# Reshaping a minibinder against a Paraburkholderia decarboxylase

The surface this binder covered lay on a pyridoxal-dependent decarboxylase from Paraburkholderia, where a helix ran beside a pair of strands joined by a short turn.

The target sequence, possibly a single domain: MTDDTHKALKTAAPLAPSCRIARRLALGPGVALVNENESNEVIARFGSSYDDALADQLTLRTIARIQAQGVGDVRAAVWQGRAVMRLSVIAWATTGHDADCAADAILSTWNQVHGDYLCQEREAMALAFG

The starting minibinder, 73 residues long: MSEEEIVKIMAKIFKEAKEMSKESGFEVYVEFELGKNDDRSQLYIEIEVYDNDDDDDDDAVYEFEIYIEIDDD

A model of the two together, with the target as the first chain:
Amino acid sequence: MTDDTHKALKTAAPLAPSCRIARRLALGPGVALVNENESNEVIARFGSSYDDALADQLTLRTIARIQAQGVGDVRAAVWQGRAVMRLSVIAWATTGHDADCAADAILSTWNQVHGDYLCQEREAMALAFG
Amino acid sequence: MSEEEIVKIMAKIFKEAKEMSKESGFEVYVEFELGKNDDRSQLYIEIEVYDNDDDDDDDAVYEFEIYIEIDDD
């Protein structure tokens, strides 16, 4: 019964939190949005510049770390044969500031995962040439 | 519990979900949630199967719930 209140706020307020989270995530290097912005979900993929197999791995690893660290409530899903992160905005954010904080926390986790992968690649290359 | 082992499990389930979708023609969703149960890591897996041809039904045709306890070495 709060649906009418949420609808009114959405039509009268500035950019909806789901749009705000989505836009901020999309600015992250290697982050792709895989859905048009629906009212209450953001669907994202990490490592989008890599091939699909690697992007699947990086996406799943990012989700696992978000869940393990308690950053927020996100889920892994299959979307058009690819691994994606699904996020319910209502569970995360009620204001524009909350939306920015949520996006930044997610991007921070992705940066950690991506950095770990790049470090692992450097170590593998060192072993191959050393 | 290692992140590497969790990702291996997720990847295996993800592969099986893709094969199920291909064989059935249905859309298959997989959701993962990592938690704790009695100080042991637990991976909750939910698989939902939707019939693409059933345009009035938002309910899954099948739902599967799997719990895997992961030993913390």

The target's helix contributed residues between D56 and A68, and its strands and turn ran from R75 to R86. Every structure and every effect on binding was a computational judgment from a modelled interface, with nothing measured. Each step was compared with the parent sequence, the best design up to that point.

## Step 1: E3→Y + F14→I + V30→F

This trio was predicted to impair binding. It changed two residues in the binder's first helix and one in its first strand. Neither the start nor the variant could be placed reliably on the target, so no contacts explained the result, and the start remained the parent sequence.

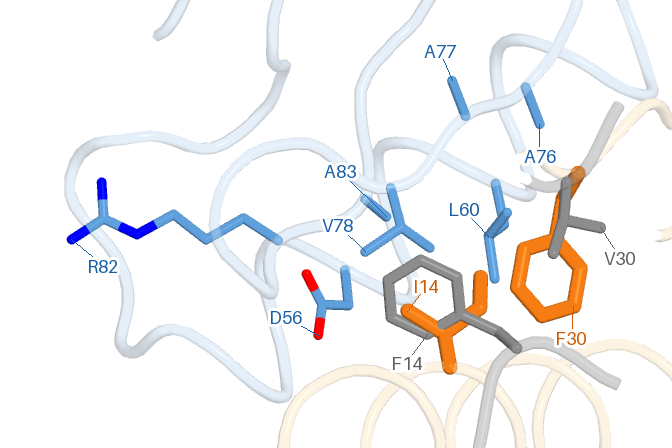
F14→I and V30→F near target L60, A76 and V78, with old side chains gray, new ones orange and target residues blue. Dashes in these pictures mark polar contacts in a single prediction; the description keeps to bonds found in a majority of the models.

## Step 2: E33→L

Leucine in place of this first-strand glutamate was predicted to improve binding, and it was kept. The binder now had a credible position on the target, although L33 only grazed target Q67, V74 and R75. Such light contacts hardly explained the gain; removing the acid may have mattered more than adding leucine.

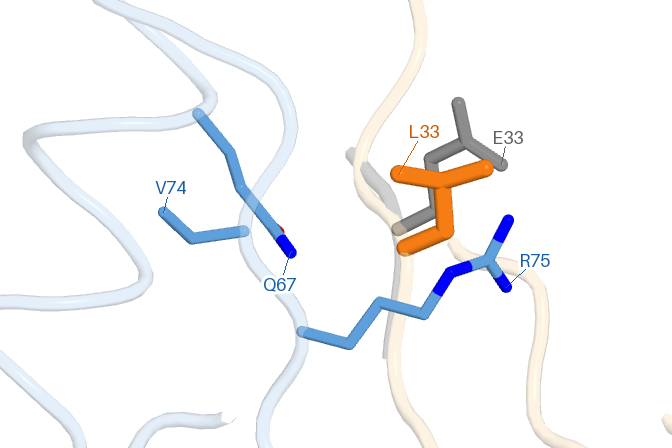
E33→L beside target Q67, V74 and R75.

## Step 3: F14→W + K18→E + E31→D

Together, these were predicted to impair binding severely, and were dropped. Binder F14 had rested against target L60, A76, A77, V78 and A83. K18 had formed a salt bridge with target D56, and E31 with target R75 and R86. The variant had no dependable placement, perhaps through added bulk, a reversed charge or a shortened acid.

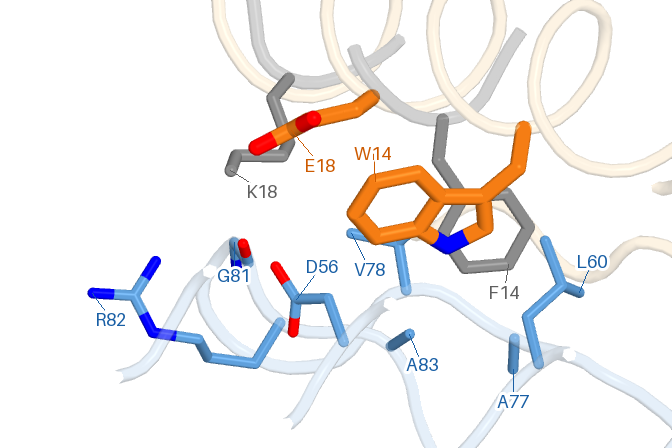
F14→W and K18→E near target D56, L60 and V78.

## Step 4: E3→L + M10→F + Y29→D

Binding was predicted to suffer, so the parent sequence stayed. Binder E3 had paired with target R61 and R65, M10 had leaned on target L60, and Y29 had brushed target V78. The docking became uncertain. Leucine could not supply those salt bridges, but the other mutations may have contributed.

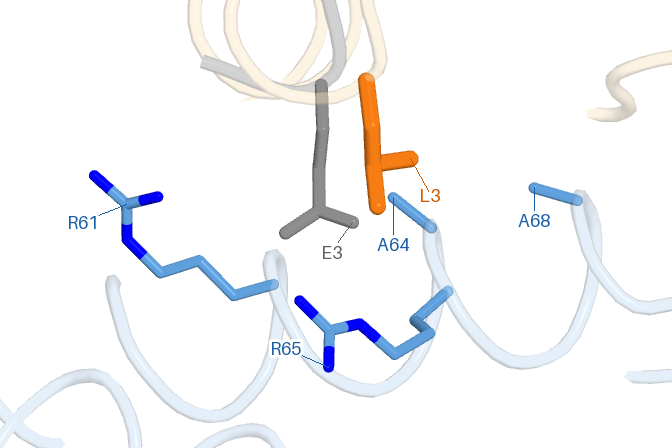
E3→L near target R61 and R65.

## Step 5: E3→D + E4→F + I6→V

These helix mutations were predicted to impair binding sharply and were discarded. Binder E3 and E4 had both paired with target R61, E3 also with R65, while I6 had skimmed target A64. Shortening one acid and removing its neighbour plausibly weakened that pairing, though the model was too unsure to show it.

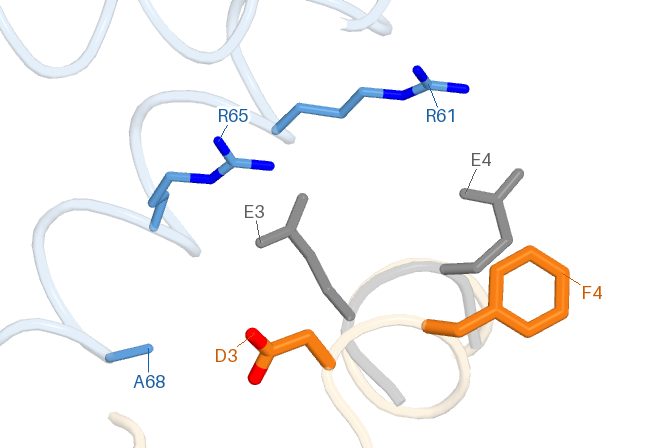
E3→D and E4→F near target R61 and R65.

## Step 6: E3→A + F14→D + K18→R + E31→R

The set was predicted to impair binding heavily and was rejected, with no trustworthy complex. It removed the binder's acid facing target R61 and R65, put a charge where F14 had met a nonpolar patch, and turned E31 positive beside target R75 and R86. Only K18→R preserved its chemistry.

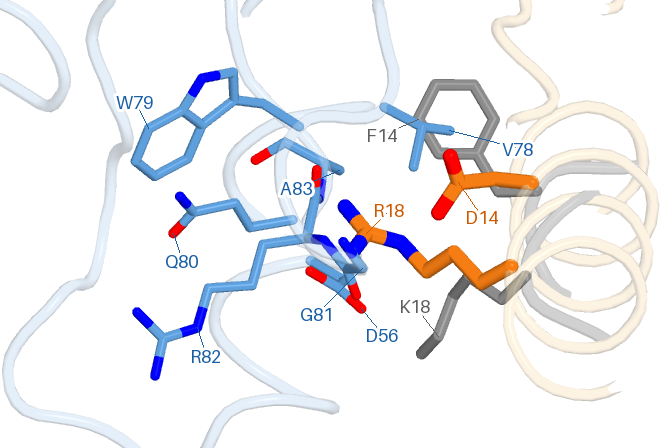
F14→D and K18→R, laid onto the earlier pose, near target D56, V78 and G81.

## Step 7: E4→D + A11→L + E23→K + D55→P

These four were predicted to improve binding and entered the parent sequence. Binder A11 had scarcely reached target L60, whereas L11 nestled against both Q57 and L60, a plausible though unisolated source of the gain. Binder D4 retained the salt bridge to target R61, and positions 23 and 55 made no lasting contact. Meanwhile, binder F14 traded target L60 for G81, and K18 lost its bridge to target D56.

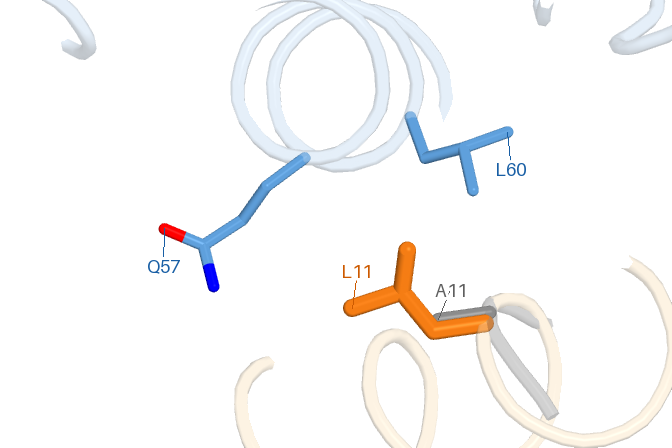
A11→L beside target Q57 and L60.

## Step 8: E3→K + L11→D + Y29→R

The prediction was for greatly impaired binding, and none was retained. Binder E3 had paired with target R61 and R65, L11 had covered target L60, and Y29 had lightly met target V78. Lysine facing arginines and aspartate facing leucine could each explain why no clear arrangement emerged.

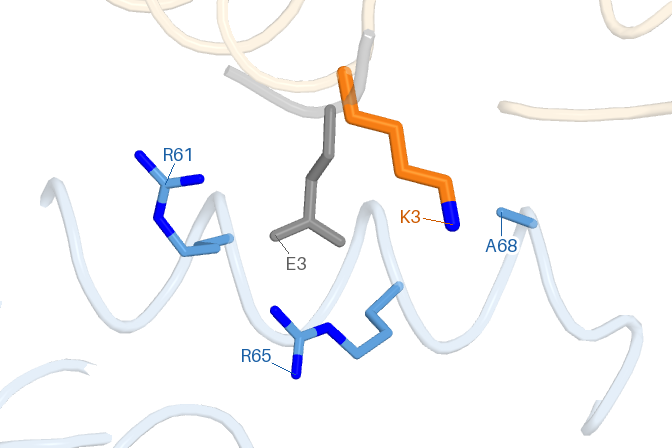
E3→K, laid onto the earlier pose, near target R61 and R65.

## Step 9: E3→Y + F32→D + L34→N

This combination was predicted to impair binding badly and was set aside. Binder F32 had lain against target A76, their backbones hydrogen-bonded, and L34 had touched target Q67 and A68. Making both strand residues polar, while removing E3's salt bridges, probably cost the binder its defined position.

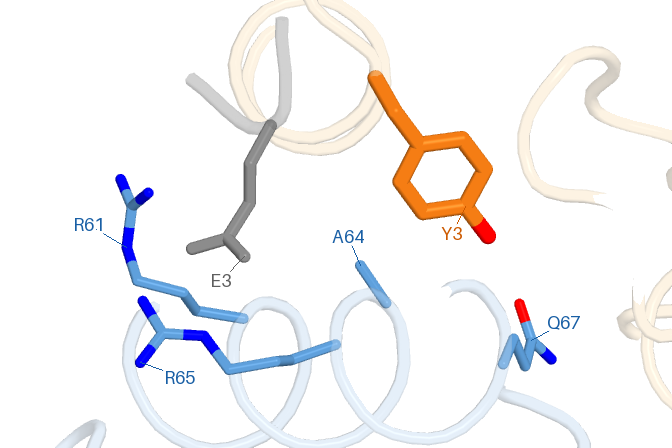
E3→Y, laid onto the earlier pose, near target R61, R65 and Q67.

## Step 10: E3→W + V7→N + M10→Y + F14→I

Rewriting this helix face was predicted to impair binding substantially, leaving the parent sequence unchanged. Binder E3 and V7 had contacted target R61, M10 had met L60, and F14 had sat among target D56, V78, G81, R82 and A83. With the variant's placement unresolved, no single mutation could be blamed.

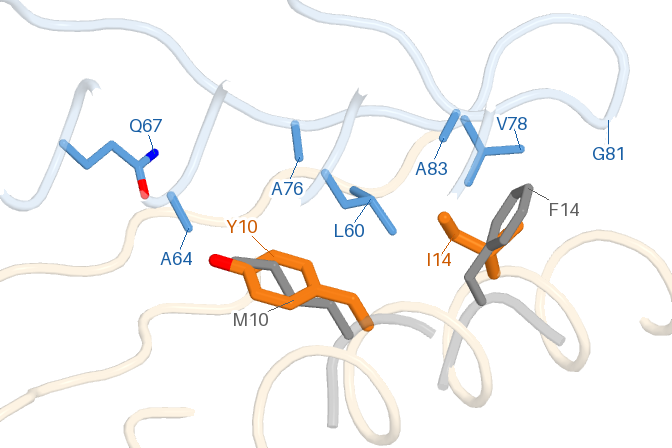
F14→I and M10→Y near target L60, A64 and V78.

## Step 11: I6→V + F14→M + L33→N

Here binding was predicted to improve, and all three were carried forward. Binder V6 skimmed target A64 as isoleucine had. M14 kept F14's partners except G81, suggesting that a flexible nonpolar chain suited the site. N33 gave up target R75 and merely brushed Q67, so leucine there was evidently dispensable. Elsewhere, binder Y29 gained contact with target A77 and W79 and a hydrogen bond to R86.

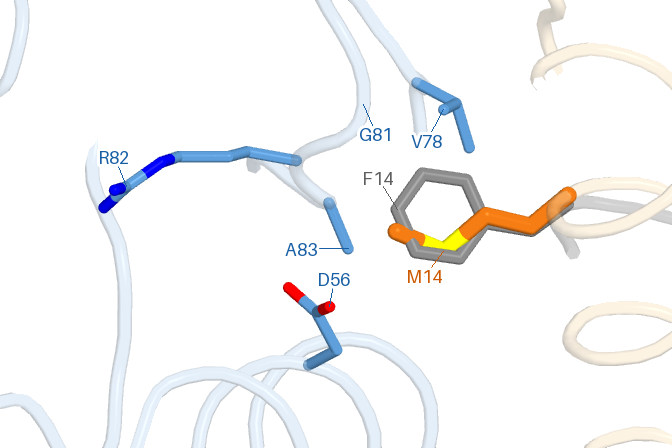
F14→M among target D56, V78, R82 and A83.

## Step 12: G25→N

This loop mutation was predicted to leave binding essentially unchanged and was not adopted. Neither residue held a contact with the target. Nearby, binder E27 gained contact with target Q80, including a hydrogen bond to its backbone, without evident benefit.

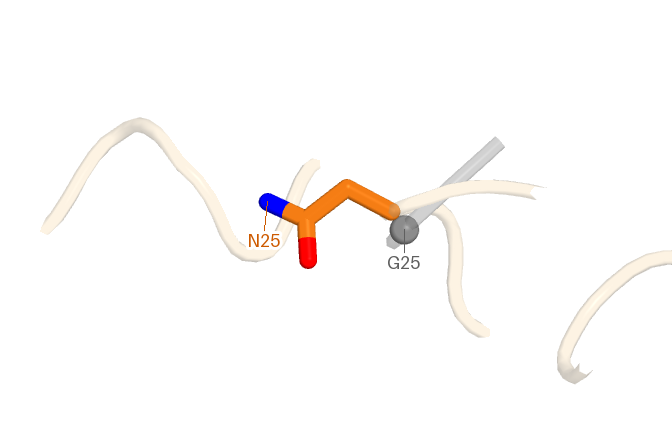
G25→N, with no target residue close enough to draw.

## Step 13: E27→D

Shortening this strand acid made little difference to predicted binding, so glutamate stayed. Binder E27 had rested on target W79, while D27 only grazed W79 and Q80. Binder E31 also lost its bridge to target R86, suggesting some tolerance in both contacts.

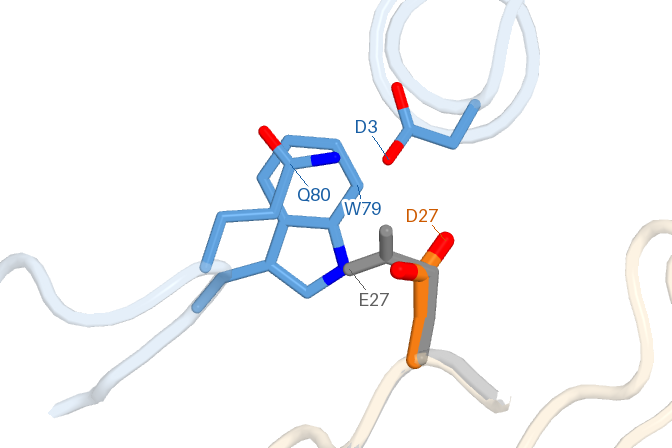
E27→D near target W79 and Q80, with the old binder laid onto the new pose.

## Step 14: F32→P

Proline alone was predicted to impair binding drastically and was rejected. Binder F32 had touched target L60 and A76, with backbone hydrogen bonds to A76 and Q67. P32 kept only the nonpolar contact with A76. Proline lacks a backbone NH and has far less bulk, so it probably both broke the strand pairing and left a gap. New contacts elsewhere, including binder V7 with target L60, did not compensate.

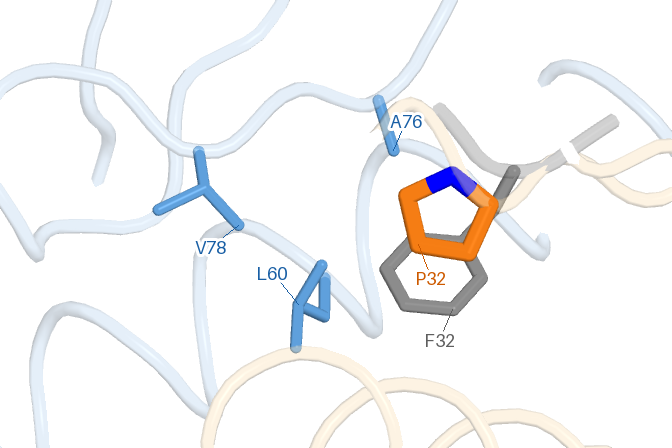
F32→P beside target L60, A76 and V78.

## Step 15: E3→W + Y29→K + V30→Y

A steep loss of binding was predicted, and the trio was abandoned. Binder E3 had bridged to target R61 and R65, Y29 had engaged target A77, W79 and R86, and V30 had paired backbones with target V78. No convincing complex remained. Lysine near R86 or crowding at V78 may have compounded the acid's removal.

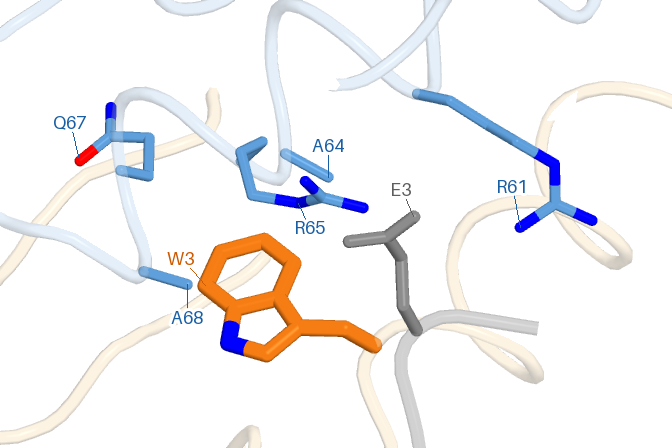
E3→W near target R61, A64 and R65.

## Step 16: M10→S + Q42→T + D71→P

Predicted binding held about level, and the parent sequence stood. Binder S10 still touched target L60, suggesting that methionine's bulk was unnecessary, while positions 42 and 71 had no steady target partners. Binder F32 lost its hydrogen bond to target Q67 as N33 gained one.

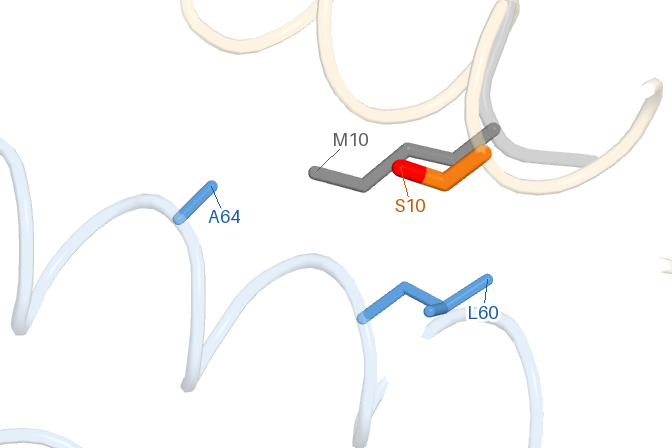
M10→S beside target L60 and A64.

## Step 17: E5→K + G25→N + D71→P

These mutations were predicted to improve binding and were adopted. None of the three positions, in helix, loop and third strand, contacted the target consistently before or after. Binder K18 gained contact with target G81, and L34 with A64. G25→N alone had been neutral, as had a set containing D71→P, so E5→K or the combination may have acted indirectly.

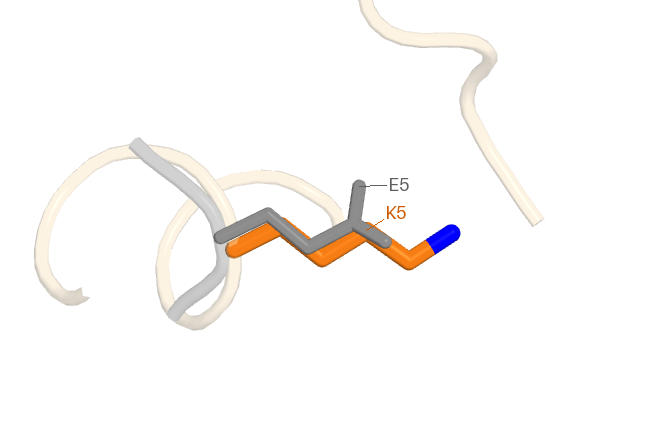
E5→K, with no target residue close enough to draw.

## Step 18: V7→L + L11→W + M14→F + V28→A

This group was predicted to impair binding strongly and was not kept. Binder V7 had met target R61, L11 had met Q57 and L60, and M14 had sat against V78 and A83; V28 had just brushed V78 and W79. The placement became unreliable. Phenylalanine at 14 had been accommodated earlier, so enlarging three helix residues together may have caused crowding.

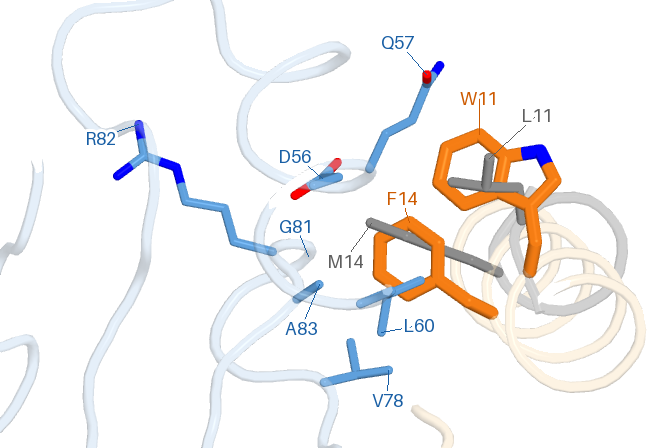
M14→F and L11→W near target Q57, L60 and V78.

## What the predictions favored

The best design came from step 17, with a confidently modelled interface and predicted binding far better than the start's.

Its sequence: MSEDKVVKIMLKIMKEAKEMSKKSNFEVYVEFNLGKNDDRSQLYIEIEVYDNDDPDDDDAVYEFEIYIEIPDD

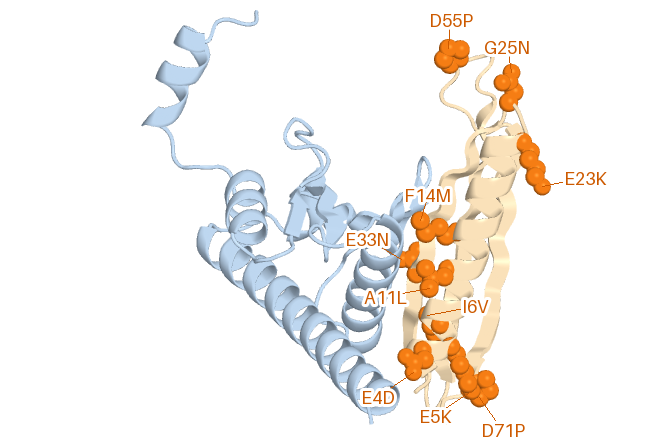
The final complex, with the target pale blue, the binder pale orange and side chains changed from the start as orange spheres.

Along the binder's first helix, the predictions favored acids at 3 and 4 facing target R61, with E3 also reaching R65. Every variant replacing E3 fared worse, although each carried other mutations. Moderately sized nonpolar residues followed: V7 against target R61, L11 against L60, and M14 against V78 and A83.

Along the binder's first strand, they favored V30 and F32 pairing backbones with target V78 and A76, an aromatic Y29 against W79, an acidic E31 facing R75 and R86, and a nonpolar L34 against A64. Position 33 did well uncharged, while 10 and 27 tolerated smaller residues.

The clearest thing to avoid was proline at binder position 32. Less certainly, the predictions disfavored positive charges facing the target's arginines, acids on its nonpolar patch, and several bulky additions to the binder's helix at once.